Shaping an antibody against a DUF3088 protein

Target, a DUF3088 domain-containing protein from Pseudodesulfovibrio: MKDILFLLRGDFTKDTIGPFYCPDCIALEGILSYFPELREKINVVYVDYDQPRKALVDVLGEENQSCPALVLANPAQAGGLGITVKKSQFRSFLDDQKDILHYLHQIHGTSRAAS

Starting antibody Fv (each chain numbered sequentially; H: heavy, L: light, target residues unprefixed): VH: DVQLQESGPSLVKPSQTLSLTCSVTGDAGSIVLFSWIRKFPGNRLEYMGYVLLELLTDYNPSLKSRISITRDTSKNQYYLDLNSVTTEDTATYYCANINRGYWGQGTLVTVSA VL: DIVLTQSPATLSVTPGNSVSLSCRASQSVDNDLHWYQQKSHESPRLLIKYASKLESGIPSRFSGSGSGTDFTLSINSVETEDFGMYFCQQNDEAMFTFGGGTKLEIK

The predicted pose of the binder on its target:
């Protein structure tokens, strides 16, 4: 069982204006680029910008469609890390980019951001 | 609203593959997570697994060597294949999107020689 | 894996009386415990989410309580349409686990 990392697909438009990328998602893309073995440890799912973001709706509910989002396969592993774990109807998840990066550092051994 | 309907054989012989179809109608494009659940004769429910989109699957470990869940987006259908069935696989099978509260009506499949 | 144990297996009640159904988890699930009803020849219906949050459209005579390992579904003043099976359910590592069920029947 693997965590699911939802990321916005890059190069999208907003009300016919663009192209844009998601700033919070780009940090996760950078970590995936530096630590490509991470793609074997977690499931990465790309979604399009426009709502409803169906995969997020089906997994986390309509109220939880932000990206990046990390759906936790084992929520107990997030305990004691000082990060905010949110709960949808049936799934626990992280929706703060810094919390997601901290979790990946602690659980999968990626590097932490320099201050 | 979304409607789910199971279809397939009601009788399967031991050692064969149980194959079921779930047809998705109504606002079918609004869901992308597709799951199967079964209820045994003693009323025990077992979550069998899901497919998300057409790519990401996750299966109950007790079934992992025998189960396949797949989707055909062009037909608004998804499928259950359960290999090498025994009489212990006799159950009512439901297709569902549990998180959205959509369930099929269930189809009884009996495994008998 | 987490095991959910429901008790009693069968509960006989006269309509108008109140009942409580128990679900015990083999390890803590915090408040990630949900309750379903299944009437004869119907699909399961969600009643309570997150131990105590009543699902939209469910009568207020249903309530849930508990956290950690011990959970209770309460039905105040049971009505005839309430008879059927009741299941607790939790999401363990994205895999749903159900309890064995409690049959609520007329006394």
């Amino acid at each position: 069982m693997k965590d699911i990392l939802f990321l916005l697909r890059g190069d999208f438009t907003k009300d016919t204006i663009g192209p844009f990328y998601c700033p919070d998602c780009i940090a996760l893309e950078g970590i995936l680029s530096y630590f490509p073995e991470l793609r074997e440890k977690i499931n990465v799912v790309y979604v399009d910008y426009d709502q409803p973001r169906k995969a997020l709706v089906d997994v986390l509910g309509e109220e939880n469609q932000s990206c990046p989002a990390l759906v936790l396969a084992n929520p107990a592993q997030a305990g004691g890390l000082g990060i905010t774990v949110k709960k949808s109807q049936f799934r626990s998840f992280l929706d703060d980019q810094k919390d997601i990066l901290h979790y990946l550092h602690q659980i999968h051994g990626t590097s932490r951001a320099a201050s | 609203d979304v409607q789910l309907q199971e279809s397939g054989p009601s009788l399967v012989k031991p050692s064969q593959t149980l194959s079921l179809t779930c047809s998705v109608t109504g606002d079918a494009g609004s869901i992308v997570l597709f799951s199967w659940i079964r209820k045994f004769p003693g009323n025990r429910l077992e979550y069998m697994g899901y497919v998300l989109l057409e790519l990401l699957t996750d299966y109950n470990p007790s079934l992992k060597s025998r189960i396949s869940i797949t989707r055909d987006t062009s037909k608004n259908q998804y499928y259950l294949d359960l290999n090498s069935v025994t009489t212990e696989d006799t159950a009512t099978y439901y297709c569902a999107n549990i998180n959205r509260g959509y369930w099929g009506q269930g189809t009884l499949v009996t495994v008998s020689a | 894996d987490i095991v959910l144990t429901q008790s009693p297996a069968t509960l006989s009640v006269t309509p108008g009386n109140s009942v409580s159904l128990s679900c015990r988890a083999s390890q803590s699930v915090d408040n990630d415990l949900h309750w379903y009803q299944q009437k004869s020849h119907e699909s399961p219906r969600l009643l309570i989410k997150y131990a105590s949050k009543l699902e939209s459209g469910i009568p207020s005579r249903f309530s849930g309580s508990g956290s950690g390992t011990d959970f209770t579904l309460s039905i105040n003043s049971v009505e005839t349409e309430d008879f059927g099976m009741y299941f607790c359910q939790q999401n363990d590592e994205a895999m749903f686990t159900f309890g064995g069920g409690t049959k609520l029947e007329i006394k």

All structures and binding outcomes here are computed predictions, not laboratory measurements.

Design 1. What does H:S30N + H:L33F do? H:S30 grazes target K54 and D58, while H:L33 rests against D58 and makes a backbone hydrogen bond to it.

Prediction: Computed binding goes down. H:N30 hydrogen-bonds to K54 and H:F33 reaches V59, but H:N97 loses its bond to D58. The larger side chains may unsettle their neighbours.

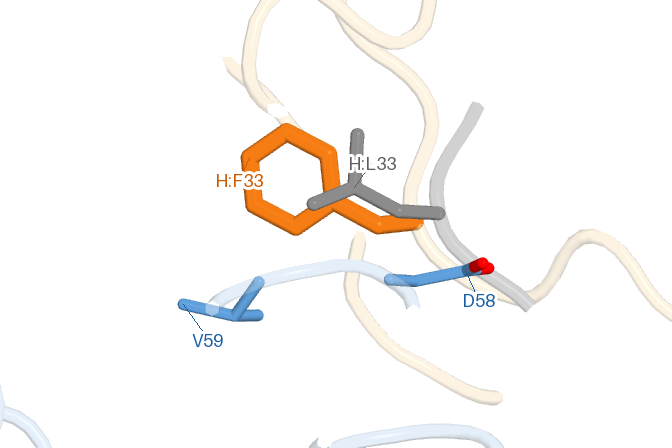
H:L33F beside target D58 and V59, with the old side chain gray, the new one orange and target residues blue. Each close-up shows one of several predicted models, with close polar atoms joined by dashes; only those that persist from model to model count as bonds in the text.

Design 2. How does H:Y50A + H:N97D fare? H:Y50 brushes I4 and R91, and H:N97 hydrogen-bonds to D58.

Prediction: It underperforms badly in silico. No reliable pose emerges. Placing an acid beside acidic D58 could cause repulsion, though removing the tyrosine ring may also matter.

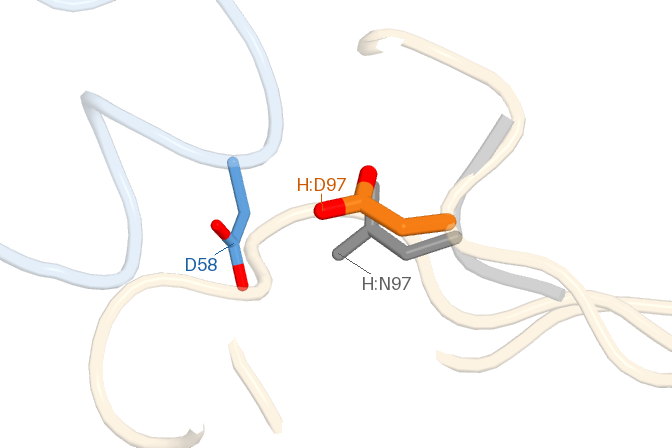
H:N97D near target D58, overlaid on the earlier pose.

Design 3. What follows from H:G29S + L:M95L? H:G29 makes a backbone hydrogen bond to K54, and L:M95 lies against M1.

Prediction: The predicted effect is positive, and this becomes the running best. H:S29 keeps the bond, while L:L95 only skims M1. H:Y50 now meets M1, H:L53 meets A55 and H:L56 meets V45, suggesting that the pair lets CDR-H2 sit more snugly.

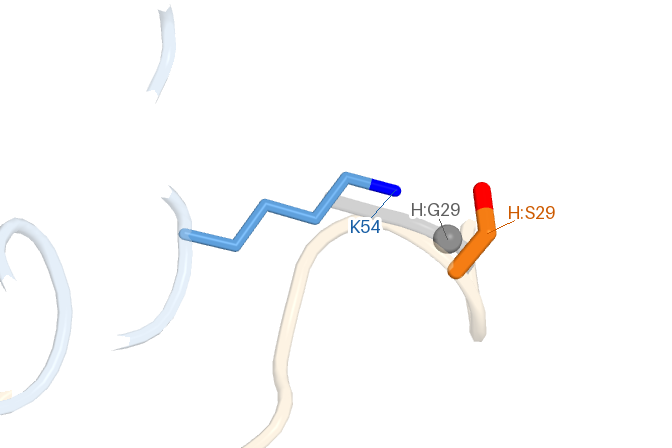
H:G29S beside target K54.

Design 4. What about H:S29T + H:D58Y + H:Y59F + L:D92A? H:S29 bonds to K54, and H:D58 touches M1 while hydrogen-bonding to N43 and the K2 backbone. H:Y59 grazes M1, as L:D92 does A73 and P75.

Prediction: Computed binding goes down sharply. H:T29 retains its bond, but H:Y58 keeps only the M1 contact, H:F59 has no steady partner and L:A92 just brushes P75. Losing the bonds to K2 and N43 is a plausible cost.

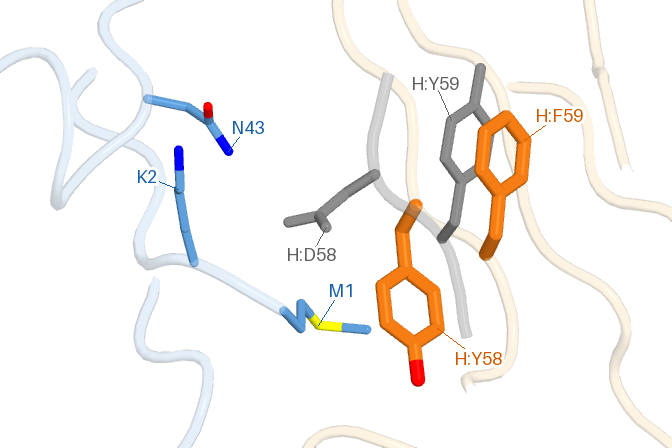
H:D58Y + H:Y59F with target M1, K2 and N43.

Design 5. How does H:L52M + H:Y59R compare? H:L52 nestles against F6, A55 and V59, and H:Y59 lightly touches M1.

Prediction: The pair is computed to be strongly unfavorable. With no dependable pose, the cause is uncertain. The nonpolar patch may prefer branched leucine to longer methionine, or the added charge may be disruptive.

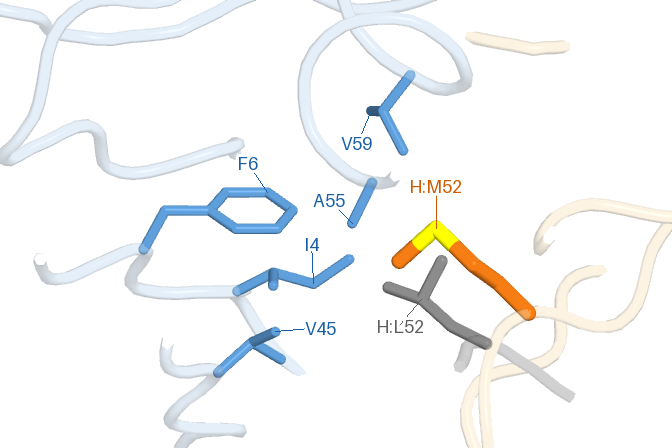
H:L52M with target I4, F6, V45, A55 and V59.

Design 6. What happens with H:V32R + H:D58Y + L:K49N + L:Y50T? H:V32 contacts K54, A55 and D58, and H:D58 engages M1, K2 and N43. L:K49 skims Q89, while L:Y50 leans on Q89 and bonds to the Q89 and F90 backbones.

Prediction: Predicted binding is greatly reduced, and the complex has no trustworthy pose. Arginine may crowd the target helix and repel K54, but any of these swaps could contribute.

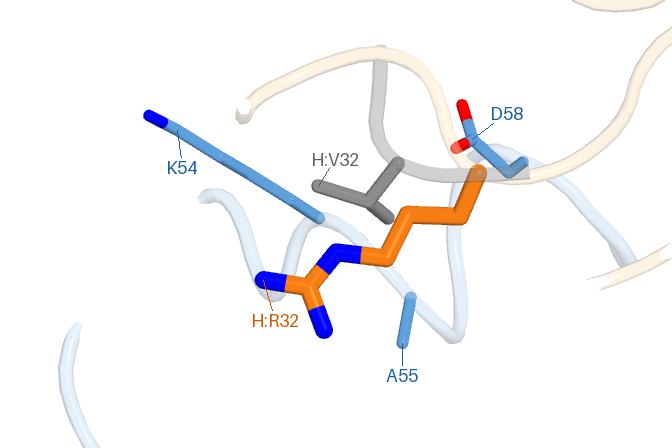
H:V32R with target K54, A55 and D58.

Design 7. What does H:I98S + L:D30E + L:N91S + L:D92Y do? H:I98 currently has no steady contact, L:D30 forms a salt bridge with K87, L:N91 bonds to the F90 backbone, and L:D92 grazes A73 and P75.

Prediction: It outperforms the running best in silico, and all four swaps carry forward. L:E30 keeps the salt bridge, L:S91 rests on F90 and H:S98 brushes it. L:Y92 covers P75 and A76 and bonds to the A76 backbone. Aromatic rings pack well against proline, a likely contribution that this design does not isolate.

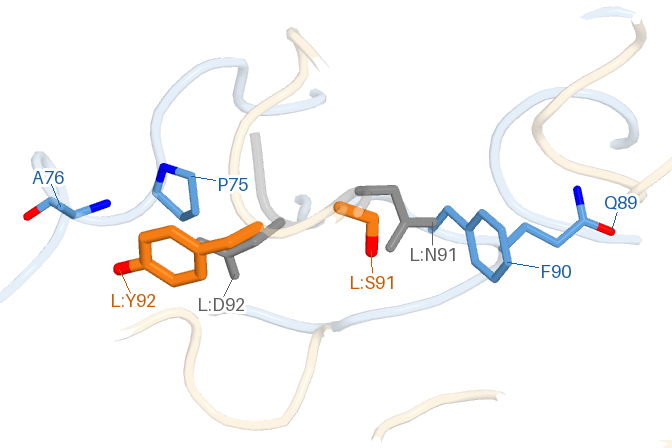
L:D92Y + L:N91S with target P75, A76, Q89 and F90.

Design 8. Where does H:L52Q + H:L53F lead? H:L52 sits against F6, A55 and V59, and H:L53 against A55.

Prediction: The predicted effect is strongly negative. H:F53 reaches V45 as well as A55, but H:Q52 makes only glancing contacts. A polar amide is probably a poor substitute for leucine on this greasy patch.

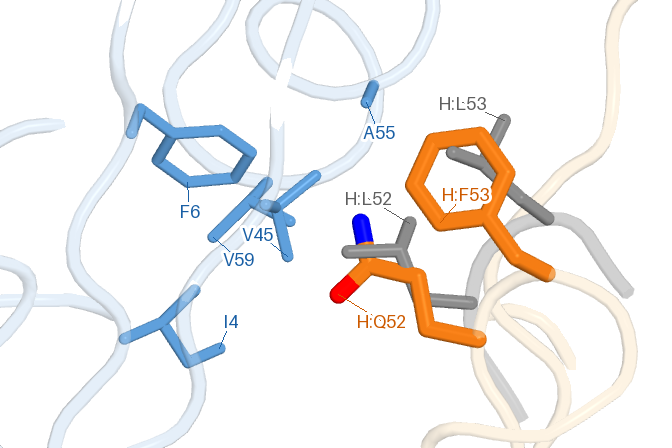
H:L52Q + H:L53F with target I4, F6, V45, A55 and V59.

Design 9. How does H:L33K + H:L56N + H:D58M + L:K49L fare? H:L33 contacts target D58, H:L56 lies on I4 and N43, H:D58 touches M1 and bonds to the K2 backbone, and framework residue L:K49 meets F90.

Prediction: Computed binding goes far down. H:K33 brings positive charge close to R91, H:N56 moves to M1, and H:M58 lacks the K2 bond, while L:L49 still meets F90. Repulsion and lost contacts probably add up.

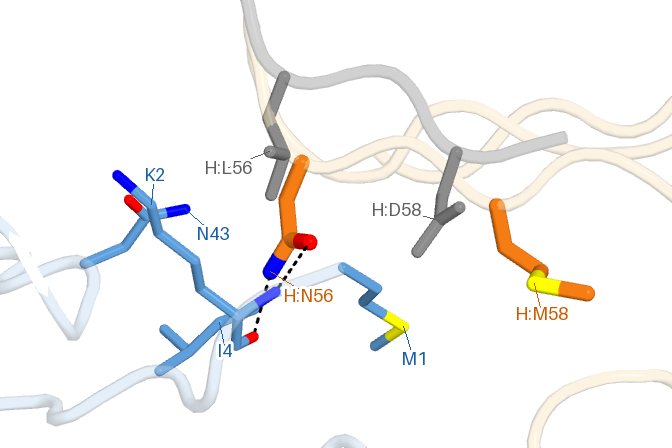
H:L56N + H:D58M with target M1, K2, I4 and N43, the old binder overlaid on the new pose.

Design 10. What comes of H:L56E + H:S98H? H:L56 presses on I4 and N43, and H:S98 skims F90.

Prediction: This design underperforms by a wide margin in silico. The pose shifts, with H:E56 forming a salt bridge to R91 and H:H98 grazing Q89. H:S29 and H:V32 lose contacts with K54, which the new bridge apparently cannot offset.

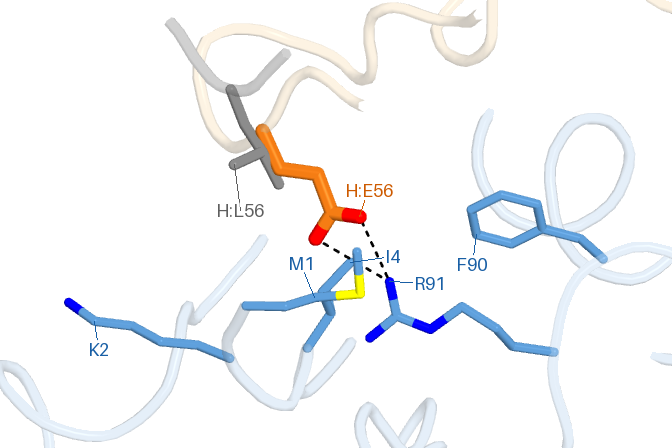
H:L56E with target I4, F90 and R91, the old binder overlaid on the new pose.

Design 11. What about H:L33Q + L:E93V? H:L33 touches D58 and makes a backbone bond to it, while L:E93 rests on N74.

Prediction: Predicted binding is essentially unchanged, so the running best stays. H:Q33 keeps the backbone bond and L:V93 still meets N74. New CDR-H3 bonds to D58 may balance packing lost at H:L52.

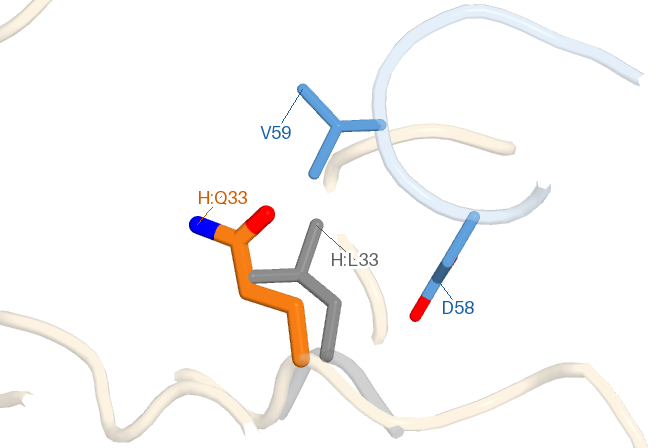
H:L33Q beside target D58 and V59.

Design 12. How does H:T57N + L:E93N compare? H:T57 has no lasting target contact, and L:E93 lies against N74.

Prediction: The predicted effect is roughly neutral, and neither swap is kept. H:N57 also lacks a partner, and L:N93 only brushes A73, N74 and P75, suggesting that close packing here matters little.

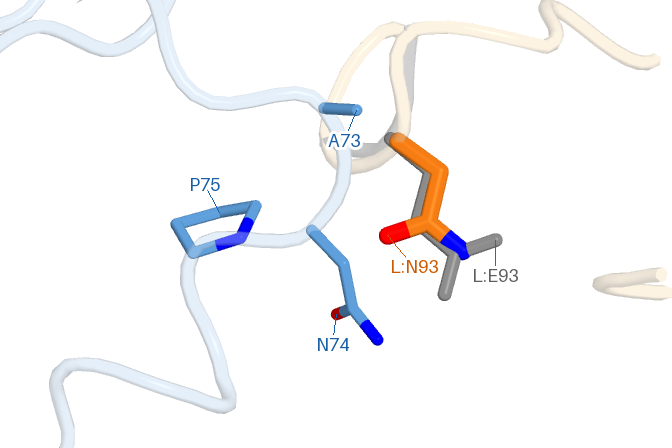
L:E93N with target A73, N74 and P75.

Design 13. What follows from L:Y50H + L:Y92F? L:Y50 hydrogen-bonds to the F90 backbone, and L:Y92 covers P75 and A76 while bonding to the A76 backbone.

Prediction: Computed binding goes up, giving a new running best. L:H50 settles against Q89, and L:F92 stays on P75, so the tyrosine hydroxyl seems dispensable there. H:N97 and H:N99 regain bonds to D58, and H:N99 returns to F90. The benefit may come indirectly through CDR-H3.

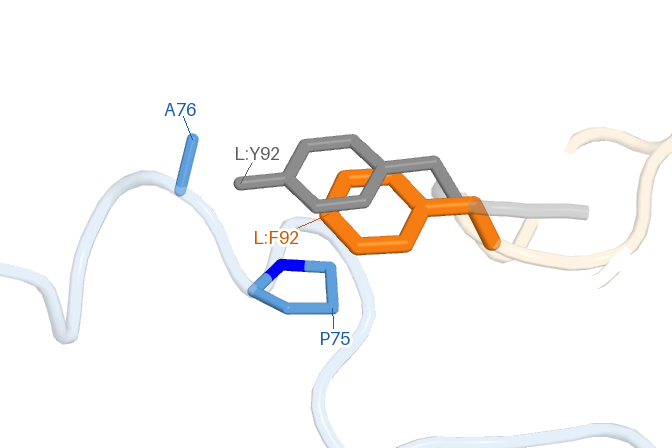
L:Y92F beside target P75 and A76.

Design 14. What happens with H:L33M + H:N99R + L:H50Y + L:K53T? H:L33 contacts D58, and H:N99 bonds to the D58 backbone and touches F90. L:H50 rests on Q89, which L:K53 grazes.

Prediction: The set is computed to be unfavorable. H:M33 keeps only its backbone bond, and H:R99 stays on F90 without bonding to D58. L:Y50 bonds to the Q89 backbone, but L:T53 and L:K49 lose touch with Q89. A looser fit around D58 may be responsible.

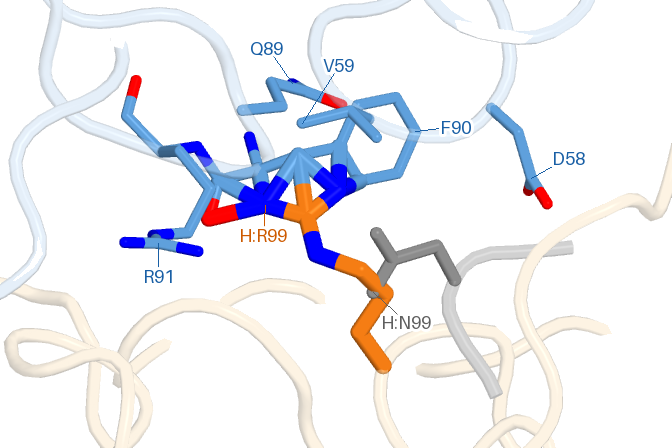
H:N99R with target D58, V59, Q89, F90 and R91.

Design 15. What does H:V32A + L:E93T do? H:V32 lies against K54 and A55 and makes a backbone bond to D58, and L:E93 touches N74.

Prediction: Computed binding holds about level, and the running best stays. H:A32 and L:T93 preserve those contacts, which apparently do not require the larger side chains.

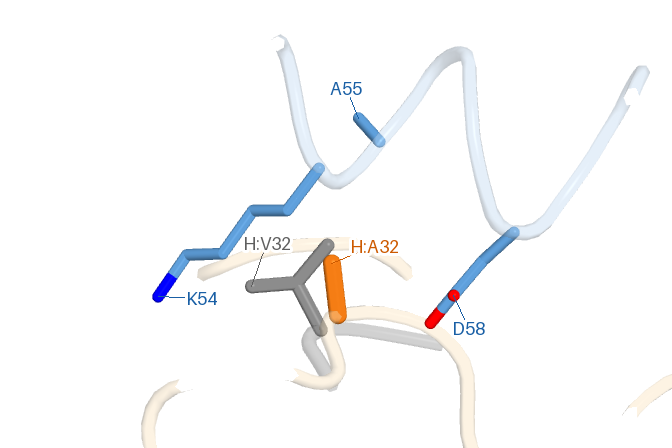
H:V32A with target K54, A55 and D58.

The overall best is design 13, which far outperforms the start in silico and has a confidently modelled interface. It carries H:G29S + H:I98S + L:D30E + L:Y50H + L:N91S + L:D92F + L:M95L.

Final sequence: VH: DVQLQESGPSLVKPSQTLSLTCSVTGDASSIVLFSWIRKFPGNRLEYMGYVLLELLTDYNPSLKSRISITRDTSKNQYYLDLNSVTTEDTATYYCANSNRGYWGQGTLVTVSA VL: DIVLTQSPATLSVTPGNSVSLSCRASQSVENDLHWYQQKSHESPRLLIKHASKLESGIPSRFSGSGSGTDFTLSINSVETEDFGMYFCQQSFEALFTFGGGTKLEIK

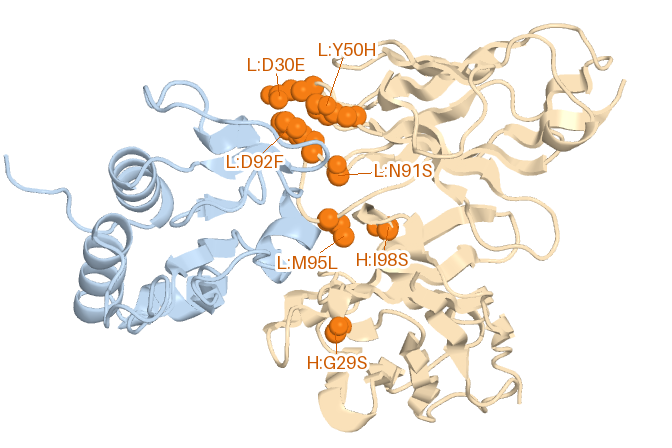
The final complex, with the target pale blue, the binder pale orange and side chains that differ from the start as orange spheres.

Because the swaps came in groups, the preferences of single positions are inferred. At the target helix bearing K54 and D58, the predictions favor backbone bonds from H:S29, H:V32 and H:L33, neutral hydrogen-bonding amides at H:N97 and H:N99, and a salt bridge from H:R100 to D58. Beside it, they favor leucines at H:52 and H:56 for the largely nonpolar surface around F6, V45 and A55, with H:D58 bonding to K2 and N43.

On the target's loops, the predictions favor acidic L:E30 and L:D32 facing K87, an aromatic ring at L:92 against P75, and L:H34, L:K49, L:H50 and small L:S91 fitted around Q89 and F90. L:93 tolerates varied side chains, and H:32 accepts alanine. The predictions argue against polar replacements at H:52 or H:56, bulky uncharged residues at H:58, an acid at H:97, and positive charge at H:32, H:33 or H:99.